# Nanobody side chains at a helical face of UPF0342 protein H9861_02490

A phenylalanine, set among methionines and leucines on a glutamine-rich helical surface, marks the site on UPF0342 protein H9861_02490 from Lactobacillaceae that this nanobody is modelled to cover. All structures and outcomes are computed rather than measured, with each effect judged by comparing predicted interfaces.

Target sequence: MTVNIYDSVNQVASDLPKTQEFMGVQNAFAALKNDAVAFDLYEQFTGLQSKLQNAQAAGQQPAEEDMKQLQELAQKMGNMEAITNLMQAEQSLNQLLNDINSIILKPINDIYEK

Starting nanobody: DVQLVESGGGLVQAGGSLRLSCAASGFDFMIYNMYWGRQAPGKGREWVSGYMPLGYAKAYAKSVKGRFTISRDNAKNTLYLQMNNLKPEDTALYYCARPSGLHRFQLYWGQGTQVTVSS

In silico complex, binder last:
């Protein structure tokens, strides 16, 4: 008899927003949005970053002016507490996702282990 | 094509140092967040350090803070991890990684370089 694995997957998706790591990202992003200076820089930076990544994927070279602007934005953001708190929260959530993946993959790895 | 190639691993005595390199090709690595991770035998992959584009924000796992330093050389498209005061628990396969475009939590990983710290 087989199981419907999607019931388990849907339960994980339901539980993920209730984890400390997920709520940590939510809280850090909310705090960032309440810091008008940091949020304005964050939006400019991520918008420009997306533009440059999309241009690269399309085979275009980044404009020198855009690279200079990205550098200036990154320098301004690099010591802002709201930005660094968000980075830390995102890394914690990333670690949780890696742990989940490792747990899921272990039975598969066990097939090939002695 | 996109490649991440780690090097600089090896066998070192506790208290020693190593410098890992991650050579990136096929993309402009200056516009991506870059990460180091590691995987010890029998364990899951652990985040070690991150680097915001252009080098202005760096983050470290608590277990390595003060001992490891992330850096980069834009001219060589190469990310570095300077590891000092190495401990046996630092023994792992070390990887560099980059986000898969706009998906910050989907990472593209390199092949890894082995670091072994003997007591």
């Amino acid at each position: 008899m087989t199981v419907n694995i999607y019931d388990s997957v849907n339960q994980v998706a339901s539980d993920l927003p209730k984890t400390q790591e997920f709520m940590g990202v939510q809280n850090a992003f909310a705090a960032l949005k309440n810091d008008a200076v940091a949020f304005d820089l964050y939006e400019q930076f991520t918008g420009l970053q997306s533009k440059l990544q999309n241009a690269q994927a399309a085979g275009q070279q980044p404009a020198e002016e855009d690279m200079k602007q990205l550098q200036e934005l990154a320098q301004k953001m690099g010591n802002m507490e709201a930005i660094t708190n968000l980075m830390q929260a995102e890394q914690s959530l990333n670690q949780l996702l890696n742990d989940i993946n490792s747990i899921i993959l272990k039975p598969i790895n066990d097939i090939y282990e002695k | 094509d996109v490649q991440l190639v780690e090097s600089g691993g090896g066998l070192v005595q506790a208290g020693g140092s190593l410098r890992l390199s991650c050579a990136a090709s096929g993309f402009d690595f200056m516009i991506y967040n870059m990460y180091w991770g590691r995987q010890a035998p029998g364990k899951g992959r652990e985040w070690v350090s991150g680097y915001m584009p252009l080098g202005y924000a760096k983050a470290y796992a608590k277990s390595v803070k003060g001992r490891f330093t992330i850096s980069r050389d834009n001219a060589k498209n190469t990310l570095y991890l300077q590891m000092n005061n190495l401990k046996p628990e630092d023994t792992a396969l070390y990887y560099c990684a980059r986000p898969s475009g706009l998906h910050r939590f989907q990472l593209y990983w390199g092949q890894g370089t082995q670091v072994t710290v003997s007591s």

Residues are numbered sequentially along each chain, not by an antibody scheme. Every replacement is in the binder, and each trial is compared with the parent sequence, the best design up to that point.

## CDR1 and CDR2 against the helices

Trial 1 puts serine in place of Ile31 and glutamate in place of Ala57. Ile31 lies against target Leu52, Gln53, Gln56, Met67 and Leu70, with backbone hydrogen bonds to Gln49 and Gln53, while Ala57 meets target Met87. The variant is expected to be a weaker binder and has no reliable placement. Either polar side chain may be unsuited to its greasy surroundings.

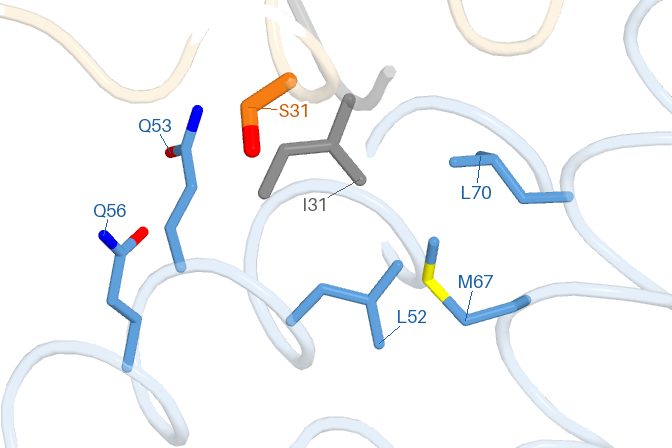
Serine in place of Ile31 near target Leu52, Met67 and Leu70, with the old side chain gray, the new one orange and target residues blue. Only one of the repeated predictions is pictured each time, with dashes for its possible hydrogen bonds; some don't hold up in repeat predictions, and the text doesn't count them.

Trial 2 tests leucine in place of Tyr56, which rests on target Ala74. Predicted binding is about the same. Leucine reaches target Phe45, Met77 and Met87, while hydrogen bonds from binder Trp47 and Arg104 disappear, so gains and losses may cancel. The parent sequence stays.

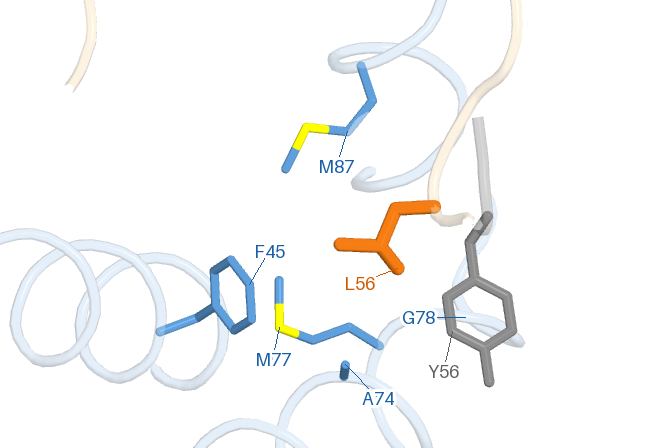
Leucine in place of Tyr56 near target Phe45, Met77 and Met87, with the old binder overlaid on the new pose.

In trial 3, asparagine stands in place of Asp28, which only grazes target Gln56, Pro62 and Met67. The replacement is computed to be unfavorable, and the binding geometry becomes uncertain. Such faint contacts do not explain the result, though the aspartate may help shape CDR1.

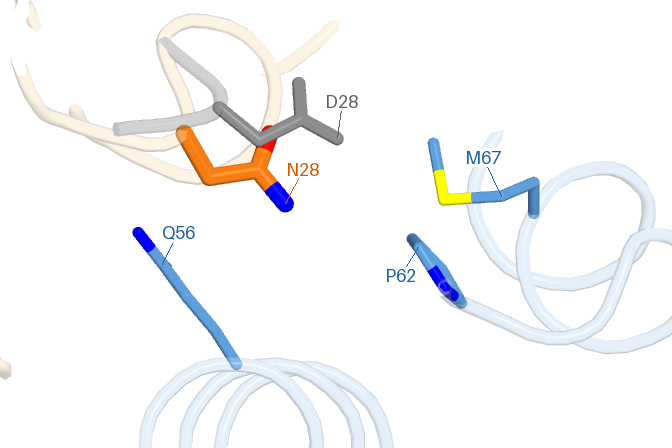
Asparagine in place of Asp28, with target Gln56, Pro62 and Met67.

Trial 4 combines phenylalanine in place of Tyr35, which touches target Gln91, with serine in place of Ala57, next to target Met87. A weaker binder is expected, and no dependable complex emerges. One replacement removes a hydroxyl beside a polar residue and the other adds one beside a nonpolar residue, so either could be responsible.

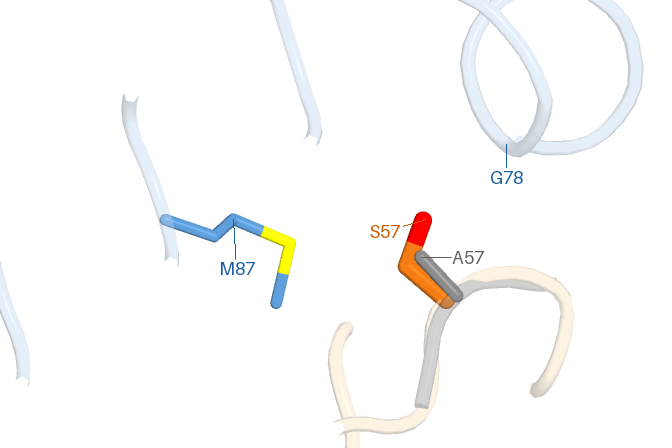
Serine in place of Ala57 near target Gly78 and Met87, overlaid on the parent's pose.

Trial 5 introduces lysine in place of Leu54 and arginine in place of Tyr56. The leucine contacts target Leu70 and Gln71, and the tyrosine target Ala74. The pair is computed to be unfavorable, leaving the binder's position unresolved. This largely nonpolar patch probably accommodates positive charge poorly, although neither replacement is tested alone.

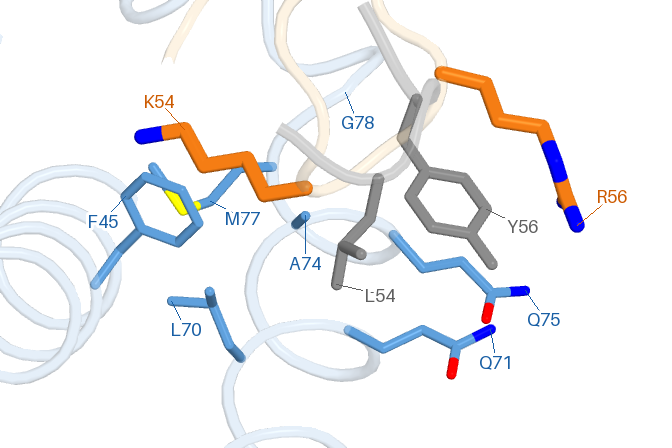
Lysine in place of Leu54 and arginine in place of Tyr56 near target Leu70, Gln71 and Ala74, overlaid on the parent's pose.

Trial 6 has histidine in place of Ile31, the residue nestled against target Leu52, Met67 and Leu70. This variant is expected to be a weaker binder. Its contacts cannot be assigned with confidence, but a flat, polar ring plausibly fits this hollow less well than a branched hydrocarbon.

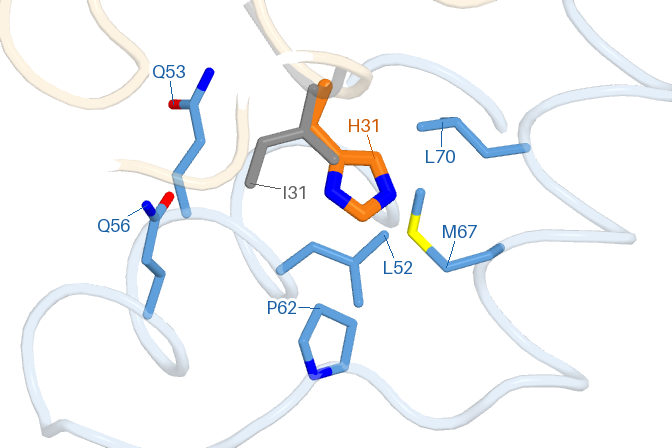
Histidine in place of Ile31 near target Leu52, Met67 and Leu70, overlaid on the parent's pose.

## CDR3 and the neighboring loops

Trial 7 places serine in place of Phe105, whose ring lies along target Glu90, Leu93, Asn94 and Leu97. The change is computed to be unfavorable, with no trustworthy pose. Serine is probably too small and polar to cover the two leucines.

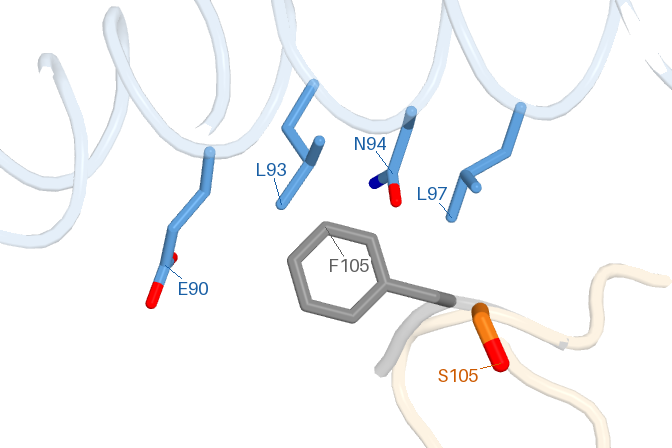
Serine in place of Phe105, with target Glu90, Leu93, Asn94 and Leu97.

With phenylalanine in place of Tyr56, trial 8 alters the ring beside target Ala74. The effect is computed to be neutral, and tyrosine is retained. The new ring touches target Ala74 and Gln75, which suggests that the hydroxyl adds little and that, as with leucine, nonpolar bulk suffices.

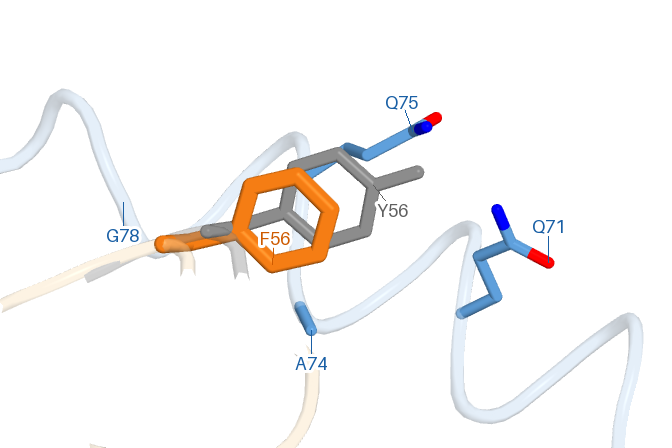
Phenylalanine in place of Tyr56, with target Gln71, Ala74 and Gln75.

Trial 9 uses valine in place of Ile31, in the hollow lined by target Leu52, Met67 and Leu70. Expected binding hardly changes, and the parent sequence stands. Valine keeps both backbone hydrogen bonds and still meets target Leu52, Gln53 and Met67, though not Gln56 or Leu70. Branched, nonpolar character seems to matter more than length.

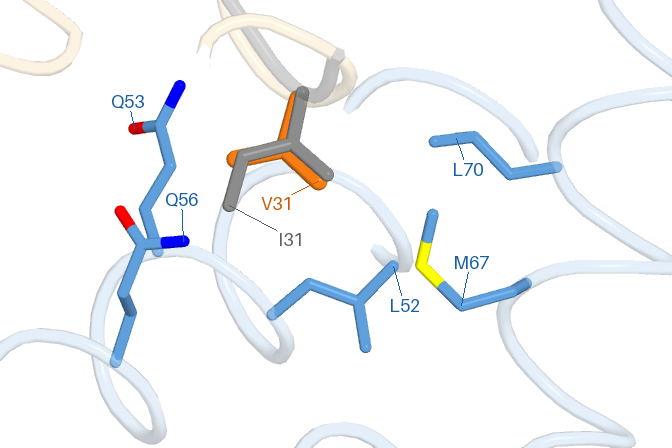
Valine in place of Ile31, with target Leu52, Gln53, Met67 and Leu70.

Trial 10 sets threonine in place of Phe105, the ring over target Leu93 and Leu97. The result is expected to be a weaker binder, and its orientation is uncertain. Like serine, threonine presumably cannot supply the broad nonpolar surface of a ring.

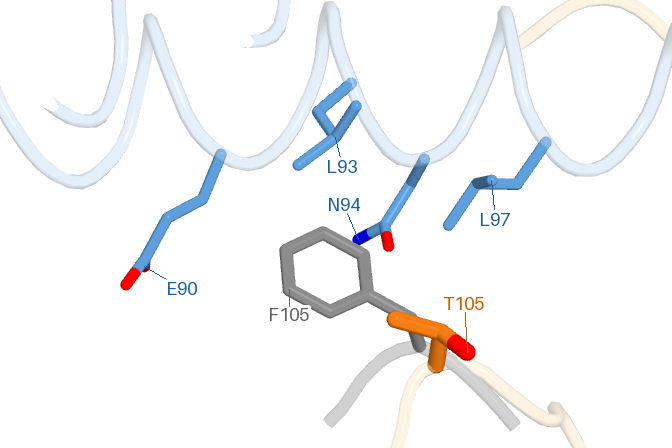
Threonine in place of Phe105, with target Leu93, Asn94 and Leu97.

Trial 11 pairs serine in place of Asp28 with phenylalanine in place of Arg104. The aspartate only skims the target, whereas the arginine forms a salt bridge with target Glu90 and a hydrogen bond to target Tyr42. Together they are computed to be unfavorable, and no clear arrangement results. Losing the salt bridge is a plausible cause, but replacing Asp28 alone is also unfavorable in trial 3.

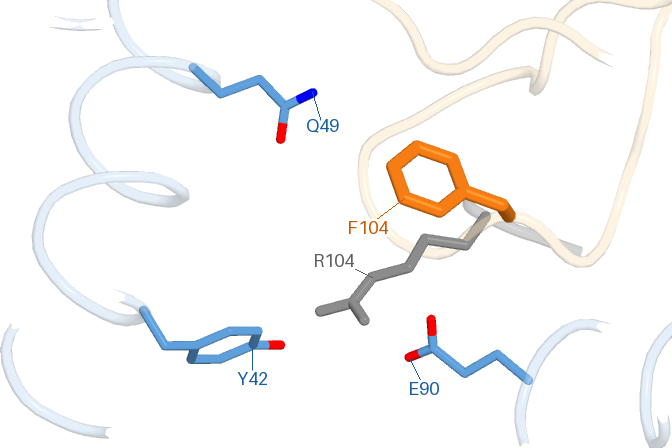
Phenylalanine in place of Arg104, with target Tyr42, Gln49 and Glu90.

## The edges of CDR1 and CDR3

Trial 12 brings leucine in place of Gly26 and proline in place of Phe27, where both original residues brush target Gln56. Predicted binding is essentially level, and neither is kept. The new residues make no lasting target contact, and the pose shifts: binder Met30 gains target Leu70, while binder Ile31 and Tyr32 lose some contacts. These edge positions appear to contribute little directly.

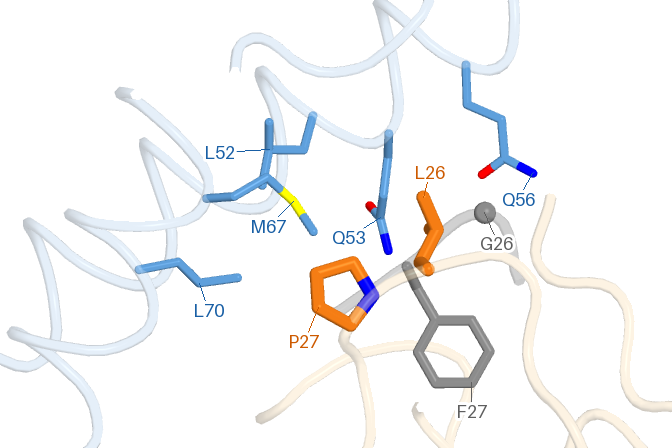
Leucine in place of Gly26 and proline in place of Phe27, with target Gln53, Gln56 and Met67 and the old binder overlaid on the new pose.

Trial 13 tests phenylalanine in place of Leu107, which scarcely reaches target Asn94. The variant is expected to be a stronger binder and becomes the parent sequence. The ring settles against Asn94, probably filling space that leucine leaves open.

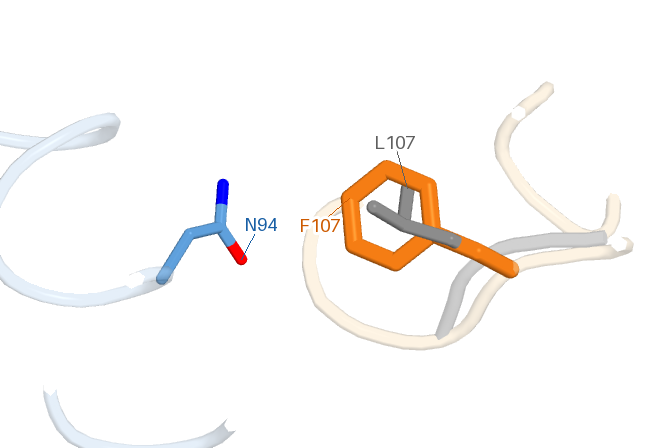
Phenylalanine in place of Leu107, with target Asn94.

## CDR2 and the loops near target Gln53

Trial 14 puts phenylalanine in place of Leu54, now against target Leu70, Gln71 and Ala74, and valine in place of Lys58, which grazes target Met87. The combination is computed to be favorable, and both are carried forward. Phe54 keeps the same partners, while Val58 has no consistent contact. Elsewhere, binder Trp47 gains target Asn94 and binder Tyr35 loses target Gln91. The ring may fill its patch better, but its share of the gain is not isolated.

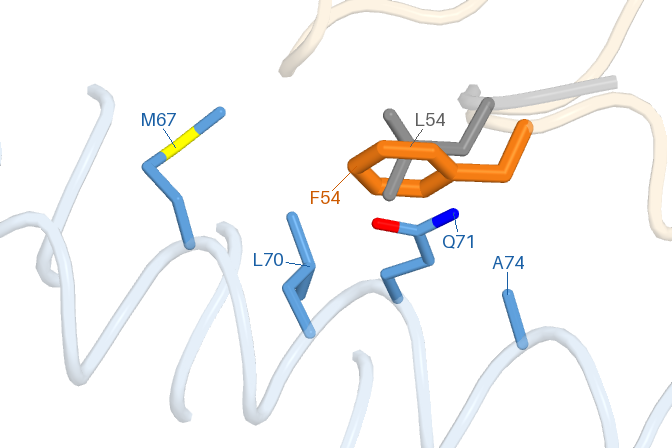
Phenylalanine in place of Leu54, with target Met67, Leu70, Gln71 and Ala74.

Trial 15 combines alanine in place of Pro53, which leans on target Phe45, with leucine in place of Gly101, which has no regular partner. A stronger binder is expected, so both enter the parent sequence. Ala53 still meets Phe45, Leu101 reaches target Gln53, and other contacts rearrange, with binder Asp28 now resting on target Gln56. Added surface in CDR3 or a less constrained CDR2 could account for the gain.

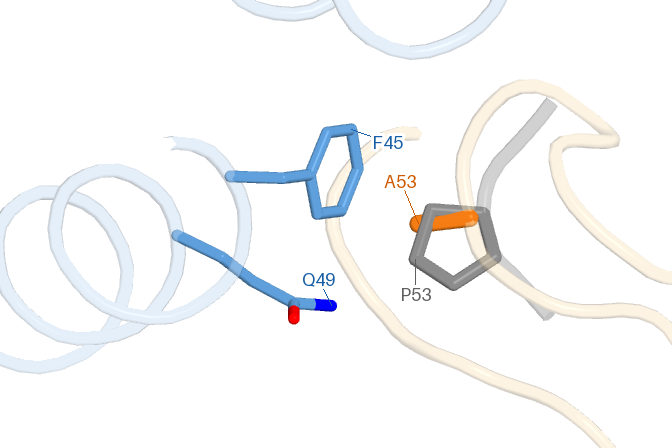
Alanine in place of Pro53, with target Phe45 and Gln49.

In trial 16, isoleucine stands in place of Tyr51, which lightly touches target Met87. The replacement is computed to make little difference and is not adopted. Isoleucine is equally marginal to Met87, and hydrogen bonds gained and lost elsewhere may balance.

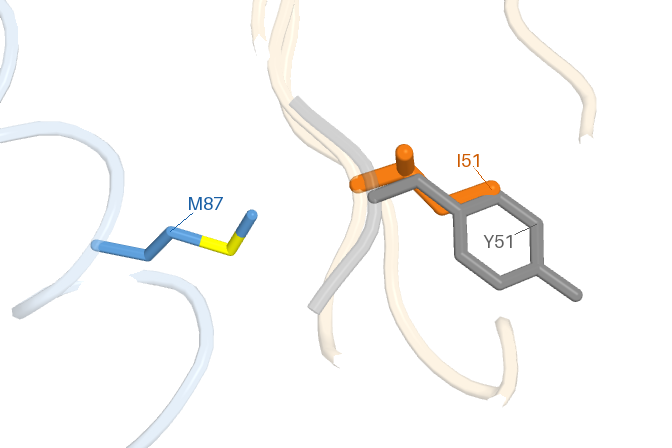
Isoleucine in place of Tyr51, with target Met87.

Trial 17 introduces tyrosine in place of Phe27, at the fringe of target Gln56, and lysine in place of Leu101, which lies on target Gln53. This variant is expected to be a much weaker binder. Tyr27 meets target Pro62, Lys101 contacts target Ala57 instead of Gln53, and binder Trp47 loses target Gln88. An unpaired charge may be costly, but the contacts do not explain so large a drop or show which replacement causes it.

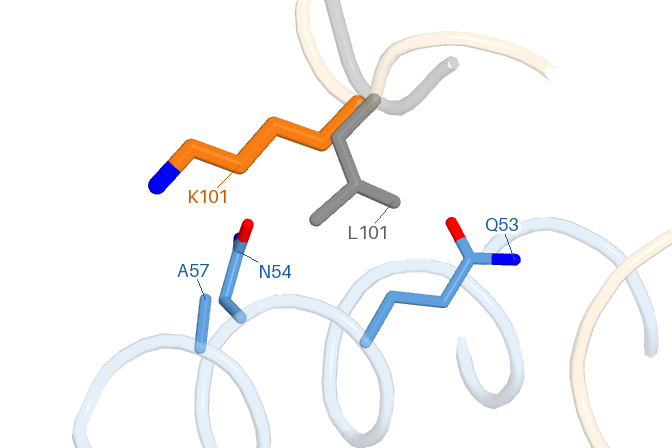
Lysine in place of Leu101, with target Gln53, Asn54 and Ala57.

Trial 18 has glycine in place of Phe54, which in the current parent sequence spans target Phe45, Met67, Leu70 and Gln71. The replacement is computed to be strongly unfavorable. Glycine only skims target Gln71 and Ala74, and binder Tyr32 and Asn33 lose their hydrogen bonds to target Gln56 and Gln49. Removing the ring likely leaves a cavity and unsettles neighboring CDR1.

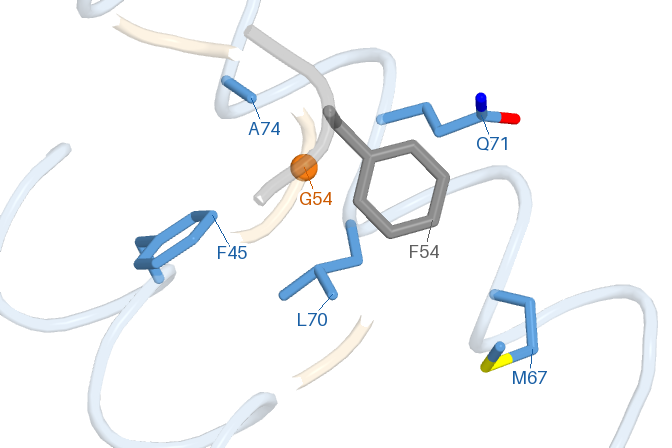
Glycine in place of Phe54, with target Phe45, Met67, Leu70 and Gln71.

## The whole interface

The best design is that of trial 15, which carries Ala53, Phe54, Val58, Leu101 and Phe107. It is expected to be a far stronger binder than the start, and its interface is predicted with confidence.

Final nanobody: DVQLVESGGGLVQAGGSLRLSCAASGFDFMIYNMYWGRQAPGKGREWVSGYMAFGYAVAYAKSVKGRFTISRDNAKNTLYLQMNNLKPEDTALYYCARPSLLHRFQFYWGQGTQVTVSS

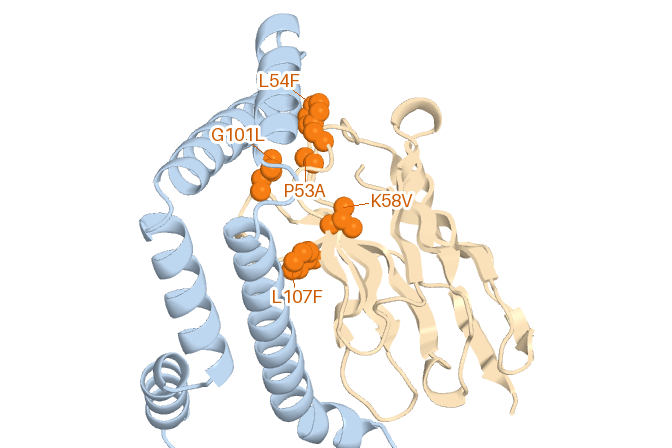
The final complex, with the target pale blue, the binder pale orange and side chains that differ from the start as orange spheres.

The predictions favor nonpolar anchors from all three loops. Binder position 31 suits isoleucine or valine against target Leu52 and Met67, with its backbone bonded to target Gln49 and Gln53. Position 54 suits a large hydrophobic residue, phenylalanine in the best design, over target Phe45 and Leu70, while position 56 accepts tyrosine, phenylalanine or leucine. In CDR3, phenylalanine is favored at 105, over target Leu93 and Leu97, and at 107, against target Asn94.

Around these anchors, the predictions favor keeping binder Asp28. Paired replacements give less direct support for binder Tyr35, Ala53, Ala57, Val58 and Leu101, and for Arg104 opposite target Glu90. Binder positions 26 and 51 appear tolerant. The changes to avoid are histidine at 31, glycine at 54 and small polar residues at 105, and more tentatively serine at 31 and new charges at 54, 56, 57 or 101.